The target is arsenate reductase (glutaredoxin) from Campylobacterales.

Target sequence: MSTIEIWHNNRCSKSRAAFNYLKEHDYSIVVREYLKELPSREELQLVLTKLNSKPSEIIRKKEKLFRELNLKDASEEELLEAMIKHPKLIERPIVVRADRAIIARPLELIEEIL

Starting minibinder sequence: SAAVERLKRRLIRQLIREARQRGLSRYEVRQIAQEFEAQFDEAAEGVRSDRDIGRLERRMKRAIKRLVRRALAAR

Nothing here is measured in a laboratory: all structures and effects on binding are computed predictions.

Trial 1 changes binder Arg9 to His and Ala33 to Val. Arg9, on the first helix, grazes target Glu108, while Ala33, on the second, rests against target Pro106. Would this be a step backward for the binder?

Prediction: Yes, modelled binding worsens, so the starting design remains the current lead. His9 hydrogen-bonds to target Glu108 and Val33 still meets Pro106, but binder Arg26, Arg30 and Gln34 lose contacts. The bulkier valine may nudge the second helix, though neither substitution is tested alone.

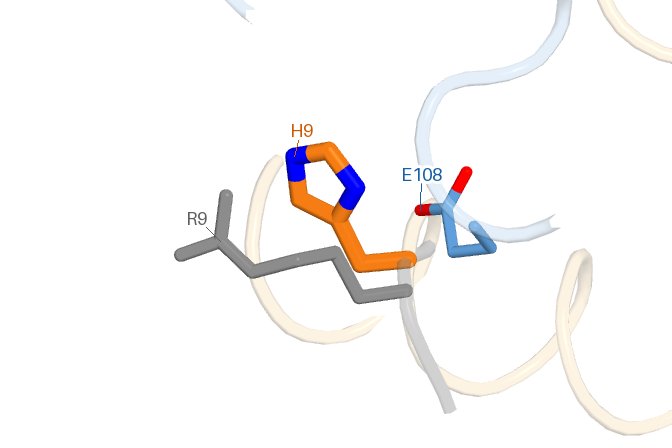
Binder Arg9 to His beside target Glu108, with the old side chain gray, the new one orange and the target residue blue. Each close-up shows one of several predicted models, with close polar atoms joined by dashes; some don't hold up in repeat predictions, and the text doesn't count them.

Trial 2 changes binder Tyr27 to Leu and Glu37 to Leu. On the second helix, Tyr27 lies against target Glu57 and Glu37 forms a salt bridge with target Lys14. Does this pair weaken binding?

Prediction: Yes, computed binding falls sharply. Leu27 still touches target Glu57, but Leu37 finds no lasting partner. Leucine cannot pair with lysine's charge, so the missing salt bridge is a likely contributor.

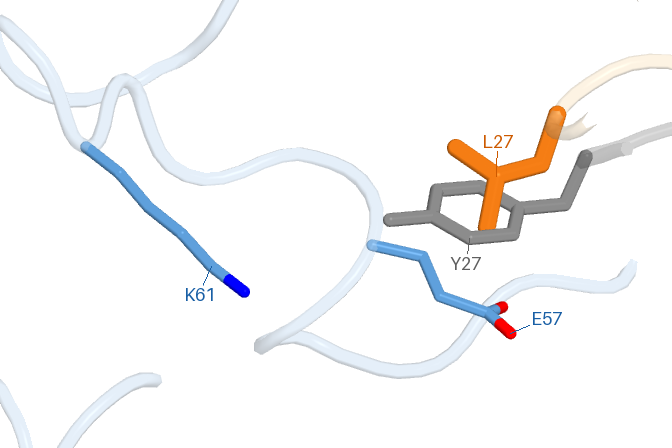
Binder Tyr27 to Leu, with target Glu57 and Lys61.

Trial 3 changes binder Ile16 to Leu and Arg26 to Tyr. Ile16, on the first helix, contacts target Glu108 and Leu109. Arg26, on the second, hydrogen-bonds to the target backbone at Leu51 and Ala101, touches Ile102 and sits near the like-charged Arg100. Is binding lost?

Prediction: Yes, it is expected to decline. Leu16 keeps the same partners, while Tyr26 meets target Ile102 and Leu109 and hydrogen-bonds to the Ile103 backbone. Binder Gln34 leaves target Arg105, but these exchanges offer no clear explanation.

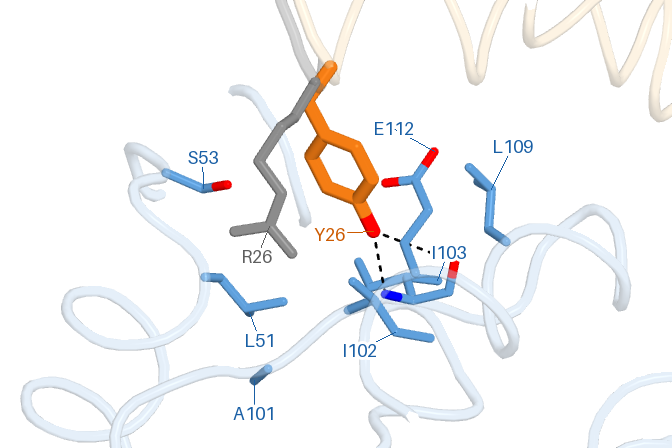
Binder Arg26 to Tyr, with target residues including Leu51, Ala101, Ile102, Ile103 and Leu109.

Trial 4 changes binder Val29 to Ser and Arg30 to Leu, both on the second helix. Val29 brushes target Leu109, while Arg30 hydrogen-bonds to the target's Glu57 backbone and lies against Ile103 and Leu109. Would this set the binder back?

Prediction: Yes, modelled binding is far worse. The binder cannot be placed reliably, so its new contacts are unknown. Arginine offers both a long nonpolar stem and a hydrogen-bonding tip, a combination this site may need.

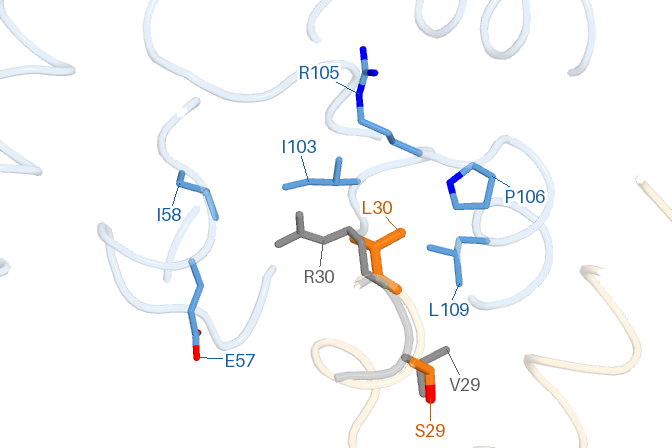
Binder Arg30 to Leu and Val29 to Ser, overlaid on the earlier design's pose near target Glu57, Ile103 and Leu109.

Trial 5 changes binder Ile12 to Met and Tyr27 to Asp. Ile12, on the first helix, nestles against target Pro106 and Glu108, and Tyr27 against target Glu57. Do these substitutions weaken binding?

Prediction: Yes, predicted binding drops greatly. Met12 retains its partners, but Asp27 puts a negative charge beside target Glu57. Repulsion is a plausible cause, and binder Arg30 and Gln34 also lose packing.

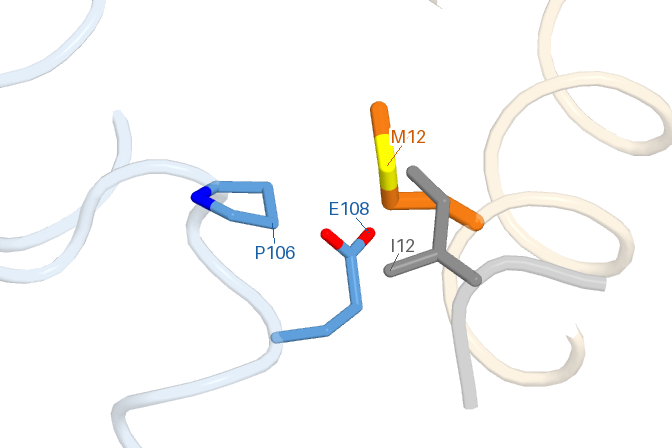
Binder Ile12 to Met, with target Pro106 and Glu108.

Trial 6 changes binder Ile12 to Glu, Ile16 to Pro and Gln34 to Met. On the target, Ile12 touches Pro106 and Glu108, Ile16 touches Glu108 and Leu109, and Gln34 reaches Arg105 from the second helix. Is binding lost?

Prediction: Yes, computed binding declines. Glu12 only skims the old partners, Pro16 shifts to target Pro106 and Met34 to target Lys62. Binder Arg13 loses its salt bridge to target Glu111. Proline may distort the first helix, and glutamate probably suits this acidic neighbourhood poorly.

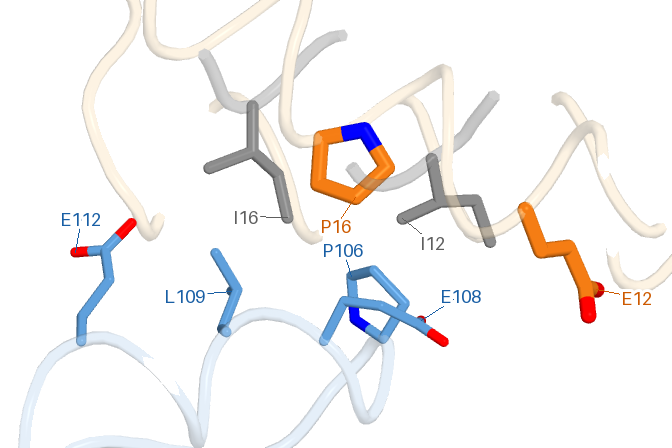
Binder Ile16 to Pro and Ile12 to Glu, with target Pro106, Glu108, Leu109 and Glu112.

Trial 7 changes binder Ile12 to Tyr, Tyr27 to Asp and Val29 to Ile. Ile12 contacts target Pro106 and Glu108, Tyr27 meets target Glu57, and Val29 just reaches target Leu109. Would this be a step backward?

Prediction: Yes, modelled binding worsens severely. No dependable bound arrangement emerges. Crowding by Tyr12 and repulsion between Asp27 and target Glu57 are possible causes, but there are no contacts to check them against.

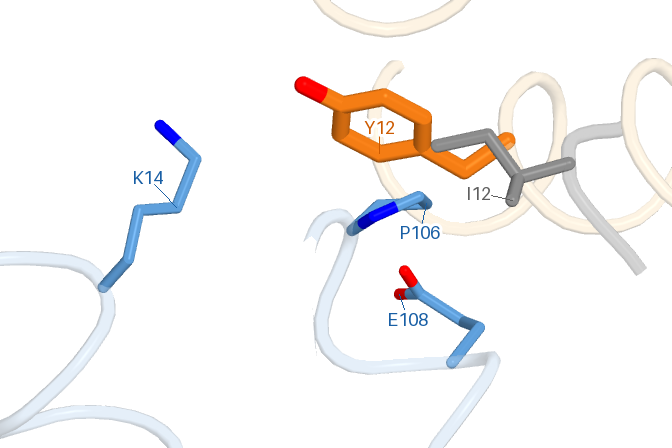
Binder Ile12 to Tyr, with target Lys14, Pro106 and Glu108.

Trial 8 changes binder Arg26 to Ala and Val29 to Thr. Arg26 bonds to the target backbone at Leu51 and Ala101 and touches Ile102, close to Arg100. Val29 grazes target Leu109. Does this pair weaken binding?

Prediction: No, it strengthens predicted binding, and both substitutions enter the current lead. Ala26 has no persistent target contact, Thr29 still grazes Leu109, and binder Ile16 gains contact with target Glu112. Relief of repulsion from target Arg100 may help. However, Tyr26 also removed that charge in a design that fared worse, so small size or the accompanying substitutions may matter too.

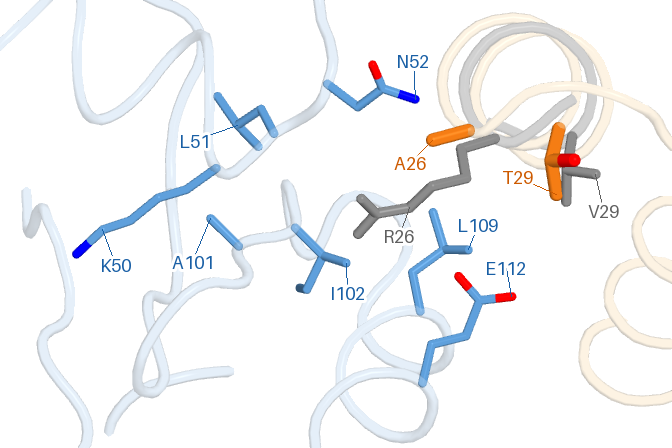
Binder Arg26 to Ala and Val29 to Thr, with target residues including Leu51, Ala101, Ile102 and Leu109.

Trial 9 changes binder Arg9 to Ser, Lys65 to Val and Arg75 to Gln. Arg9 brushes target Glu108, while Lys65 on the third helix and Arg75 at the chain's end have no stable target partners. Is binding lost?

Prediction: No, computed binding improves, and the current lead takes on all three substitutions. Ser9 both hydrogen-bonds to target Glu108 and fits against it, although binder Arg30 loses a contact with target Arg105. Val65 and Gln75 stay off the interface. Serine's close fit is the likeliest benefit, but its effect is not isolated.

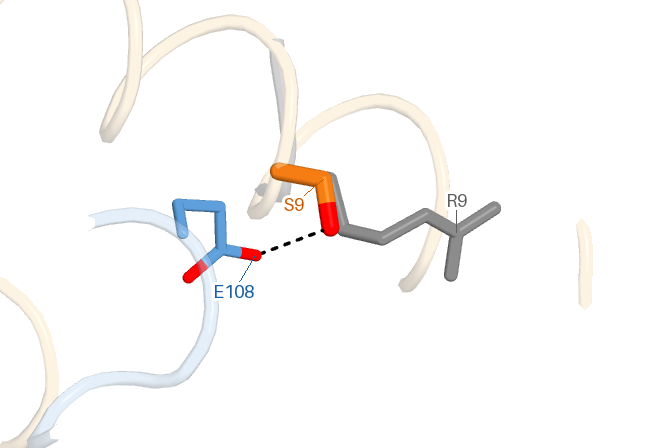
Binder Arg9 to Ser, with target Glu108.

Trial 10 changes binder Ser9 to Arg, Thr29 to Val and Val68 to Ile. Ser9 is hydrogen-bonded snugly to target Glu108, Thr29 skims target Leu109, and Val68, on the third helix, is off the interface. Would this set the binder back?

Prediction: Yes, binding is expected to worsen, and the current lead stands. Arg9 scarcely reaches target Glu108, while the other two positions keep their roles. This supports a benefit from serine, and suggests that an opposite charge helps little unless it is well placed.

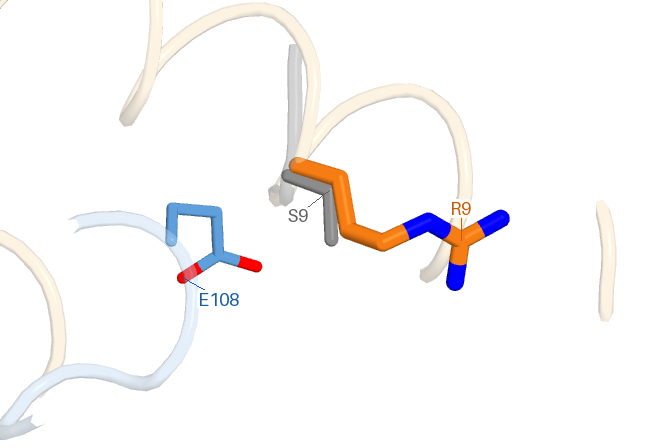
Binder Ser9 to Arg, with target Glu108.

Trial 11 changes binder Arg13 to Glu, Tyr27 to Trp and Arg30 to Glu. Arg13, on the first helix, lies along target Glu108 and Glu111, forming a salt bridge with the latter. Tyr27 touches target Glu57, and Arg30 spans the target's Glu57 backbone, Ile103 and Leu109. Do these substitutions weaken binding?

Prediction: Yes, modelled binding is much weaker. The binder's position becomes too uncertain to assign contacts. Both charge reversals face acidic parts of the target, making repulsion a reasonable guess.

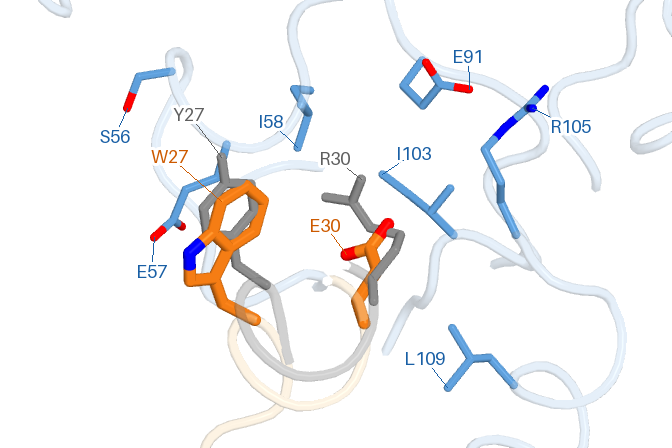
Binder Arg30 to Glu and Tyr27 to Trp, with target residues including Glu57, Glu91, Ile103 and Leu109.

Trial 12 changes binder Arg13 to Thr, Arg20 to Lys and Arg30 to Lys. From the first helix, Arg13 and Arg20 form salt bridges with target Glu111 and Glu112, respectively. Arg30 engages the target's Glu57 backbone, Ile103 and Leu109. Is binding lost?

Prediction: Yes, predicted binding declines steeply. Lys20 preserves its bridge, but Thr13 does not, and Lys30 retains only target Leu109. Binder Ser9 also fits less closely against target Glu108. Positive charge alone seems unable to reproduce Arg30's contacts, though losing Arg13 may be just as costly.

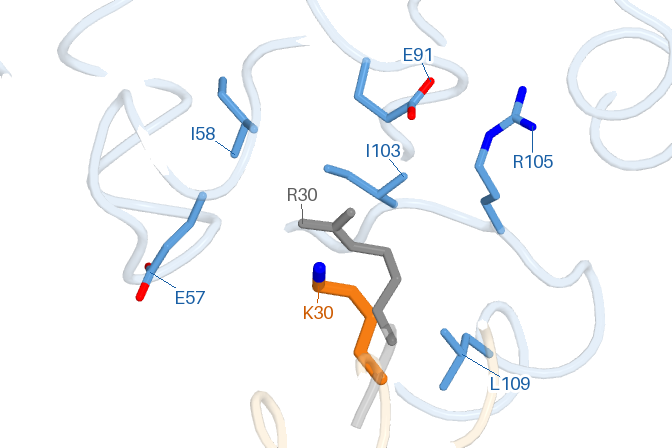
Binder Arg30 to Lys, with target residues including Glu57, Ile103 and Leu109.

Trial 13 changes binder Ile12 to Thr and Arg13 to Gln. Ile12 rests on target Pro106 and Glu108, while Arg13 touches target Glu108 and pairs with Glu111. Would this be a step backward?

Prediction: Yes, a large one for computed binding. Both new residues keep only target Glu108. Despite added packing elsewhere, binder Glu37 also loses its bridge to target Lys14, suggesting that a looser first helix unsettles the second.

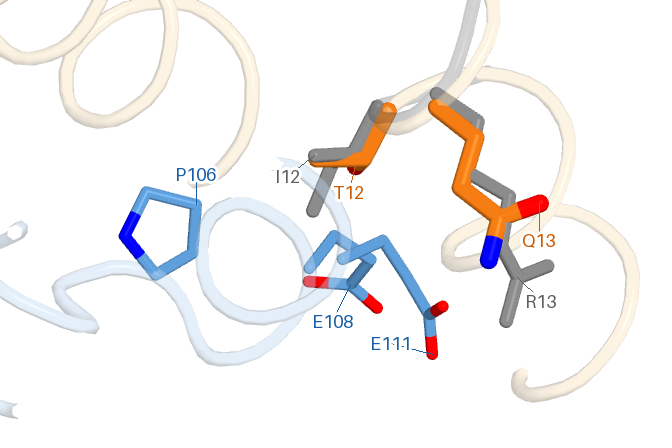
Binder Arg13 to Gln and Ile12 to Thr, with target Pro106, Glu108 and Glu111.

Trial 14 changes binder Ala33 to Tyr and Glu37 to Ala. Ala33 sits against target Pro106, and Glu37 pairs with target Lys14. Do these substitutions weaken binding?

Prediction: Yes, binding is expected to suffer greatly. Tyr33 reaches target Arg105 and Pro106, but Ala37 makes no lasting contact, and binder Ser9 and Gln34 lose packing. As in trial 2, the broken salt bridge is a likely factor, perhaps compounded here by the bulky ring.

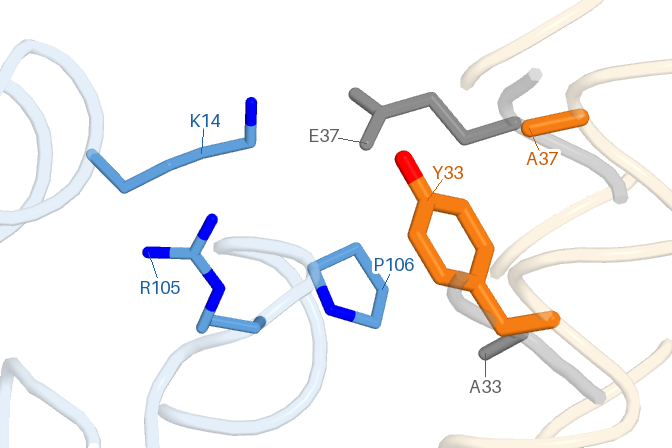
Binder Ala33 to Tyr and Glu37 to Ala, with target Lys14, Arg105 and Pro106.

Trial 15 changes binder Ser49 to Gly in a loop and Leu56 to Val on the third helix. Neither original residue consistently touches the target. Is binding lost?

Prediction: No, modelled binding is roughly preserved, and the current lead stays unchanged. The new residues also lie outside the interface, which probably explains the tolerance.

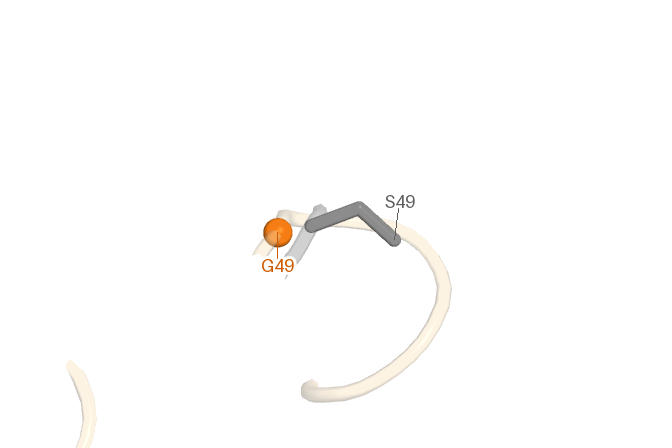
Binder Ser49 to Gly, with no target residue near enough to draw.

Trial 16 changes binder Ile12 to Leu, Arg13 to Glu and Ala33 to Gly. Ile12 contacts target Pro106 and Glu108, Arg13 touches target Glu108 and bridges to Glu111, and Ala33 meets target Pro106. Would this set the binder back?

Prediction: Yes, computed binding worsens. Leu12 keeps its partners, but Glu13 retains only target Glu108, and Gly33 hardly reaches target Pro106. The lost salt bridge and the missing methyl group may both contribute.

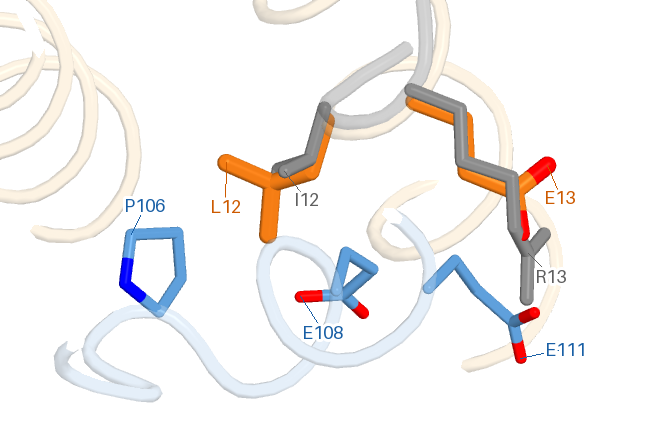
Binder Ile12 to Leu and Arg13 to Glu, with target Pro106, Glu108 and Glu111.

The best design overall comes from trial 9 and carries Arg9 to Ser, Arg26 to Ala, Val29 to Thr, Lys65 to Val and Arg75 to Gln. It is predicted to bind better than the starting design, and its interface is modelled with confidence.

Final sequence: SAAVERLKSRLIRQLIREARQRGLSAYETRQIAQEFEAQFDEAAEGVRSDRDIGRLERRMKRAIVRLVRRALAAQ

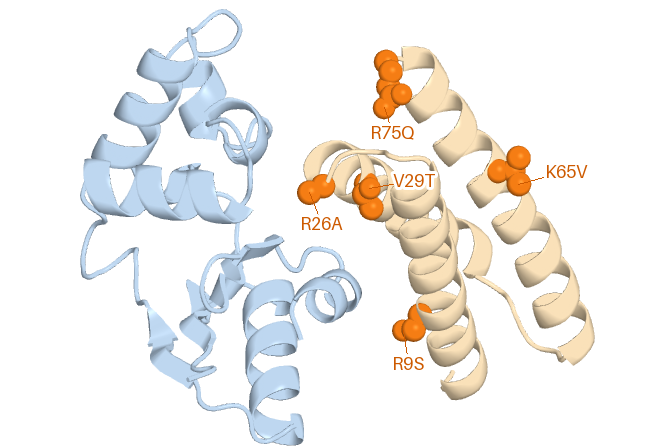
The whole final complex, with the target pale blue, the binder pale orange and side chains that differ from the start as orange spheres.

The predictions favor a binder whose first two helices surround target Pro106 and Leu109 and complement the nearby charges. Because substitutions come in groups, each position's preference is an inference. On the binder's first helix, the favored pattern is a small hydrogen-bonding serine at 9 for target Glu108, aliphatic side chains at 12 and 16, and positive charges at 13 and 20 for target Glu111 and Glu112.

On the binder's second helix, the predictions favor tyrosine at 27 against target Glu57, and arginine at 30 to span the target's Glu57 backbone, Ile103 and Leu109. They also favor alanine at 33 against target Pro106, glutamine at 34 against target Arg105, and glutamate at 37 for target Lys14. Alanine at 26 and threonine at 29 help as a pair. The changes to avoid are acidic residues at binder positions 12, 13, 27 and 30, proline in the first helix, extra bulk at 33, and any loss of the salt bridges to target Glu111 and Lys14.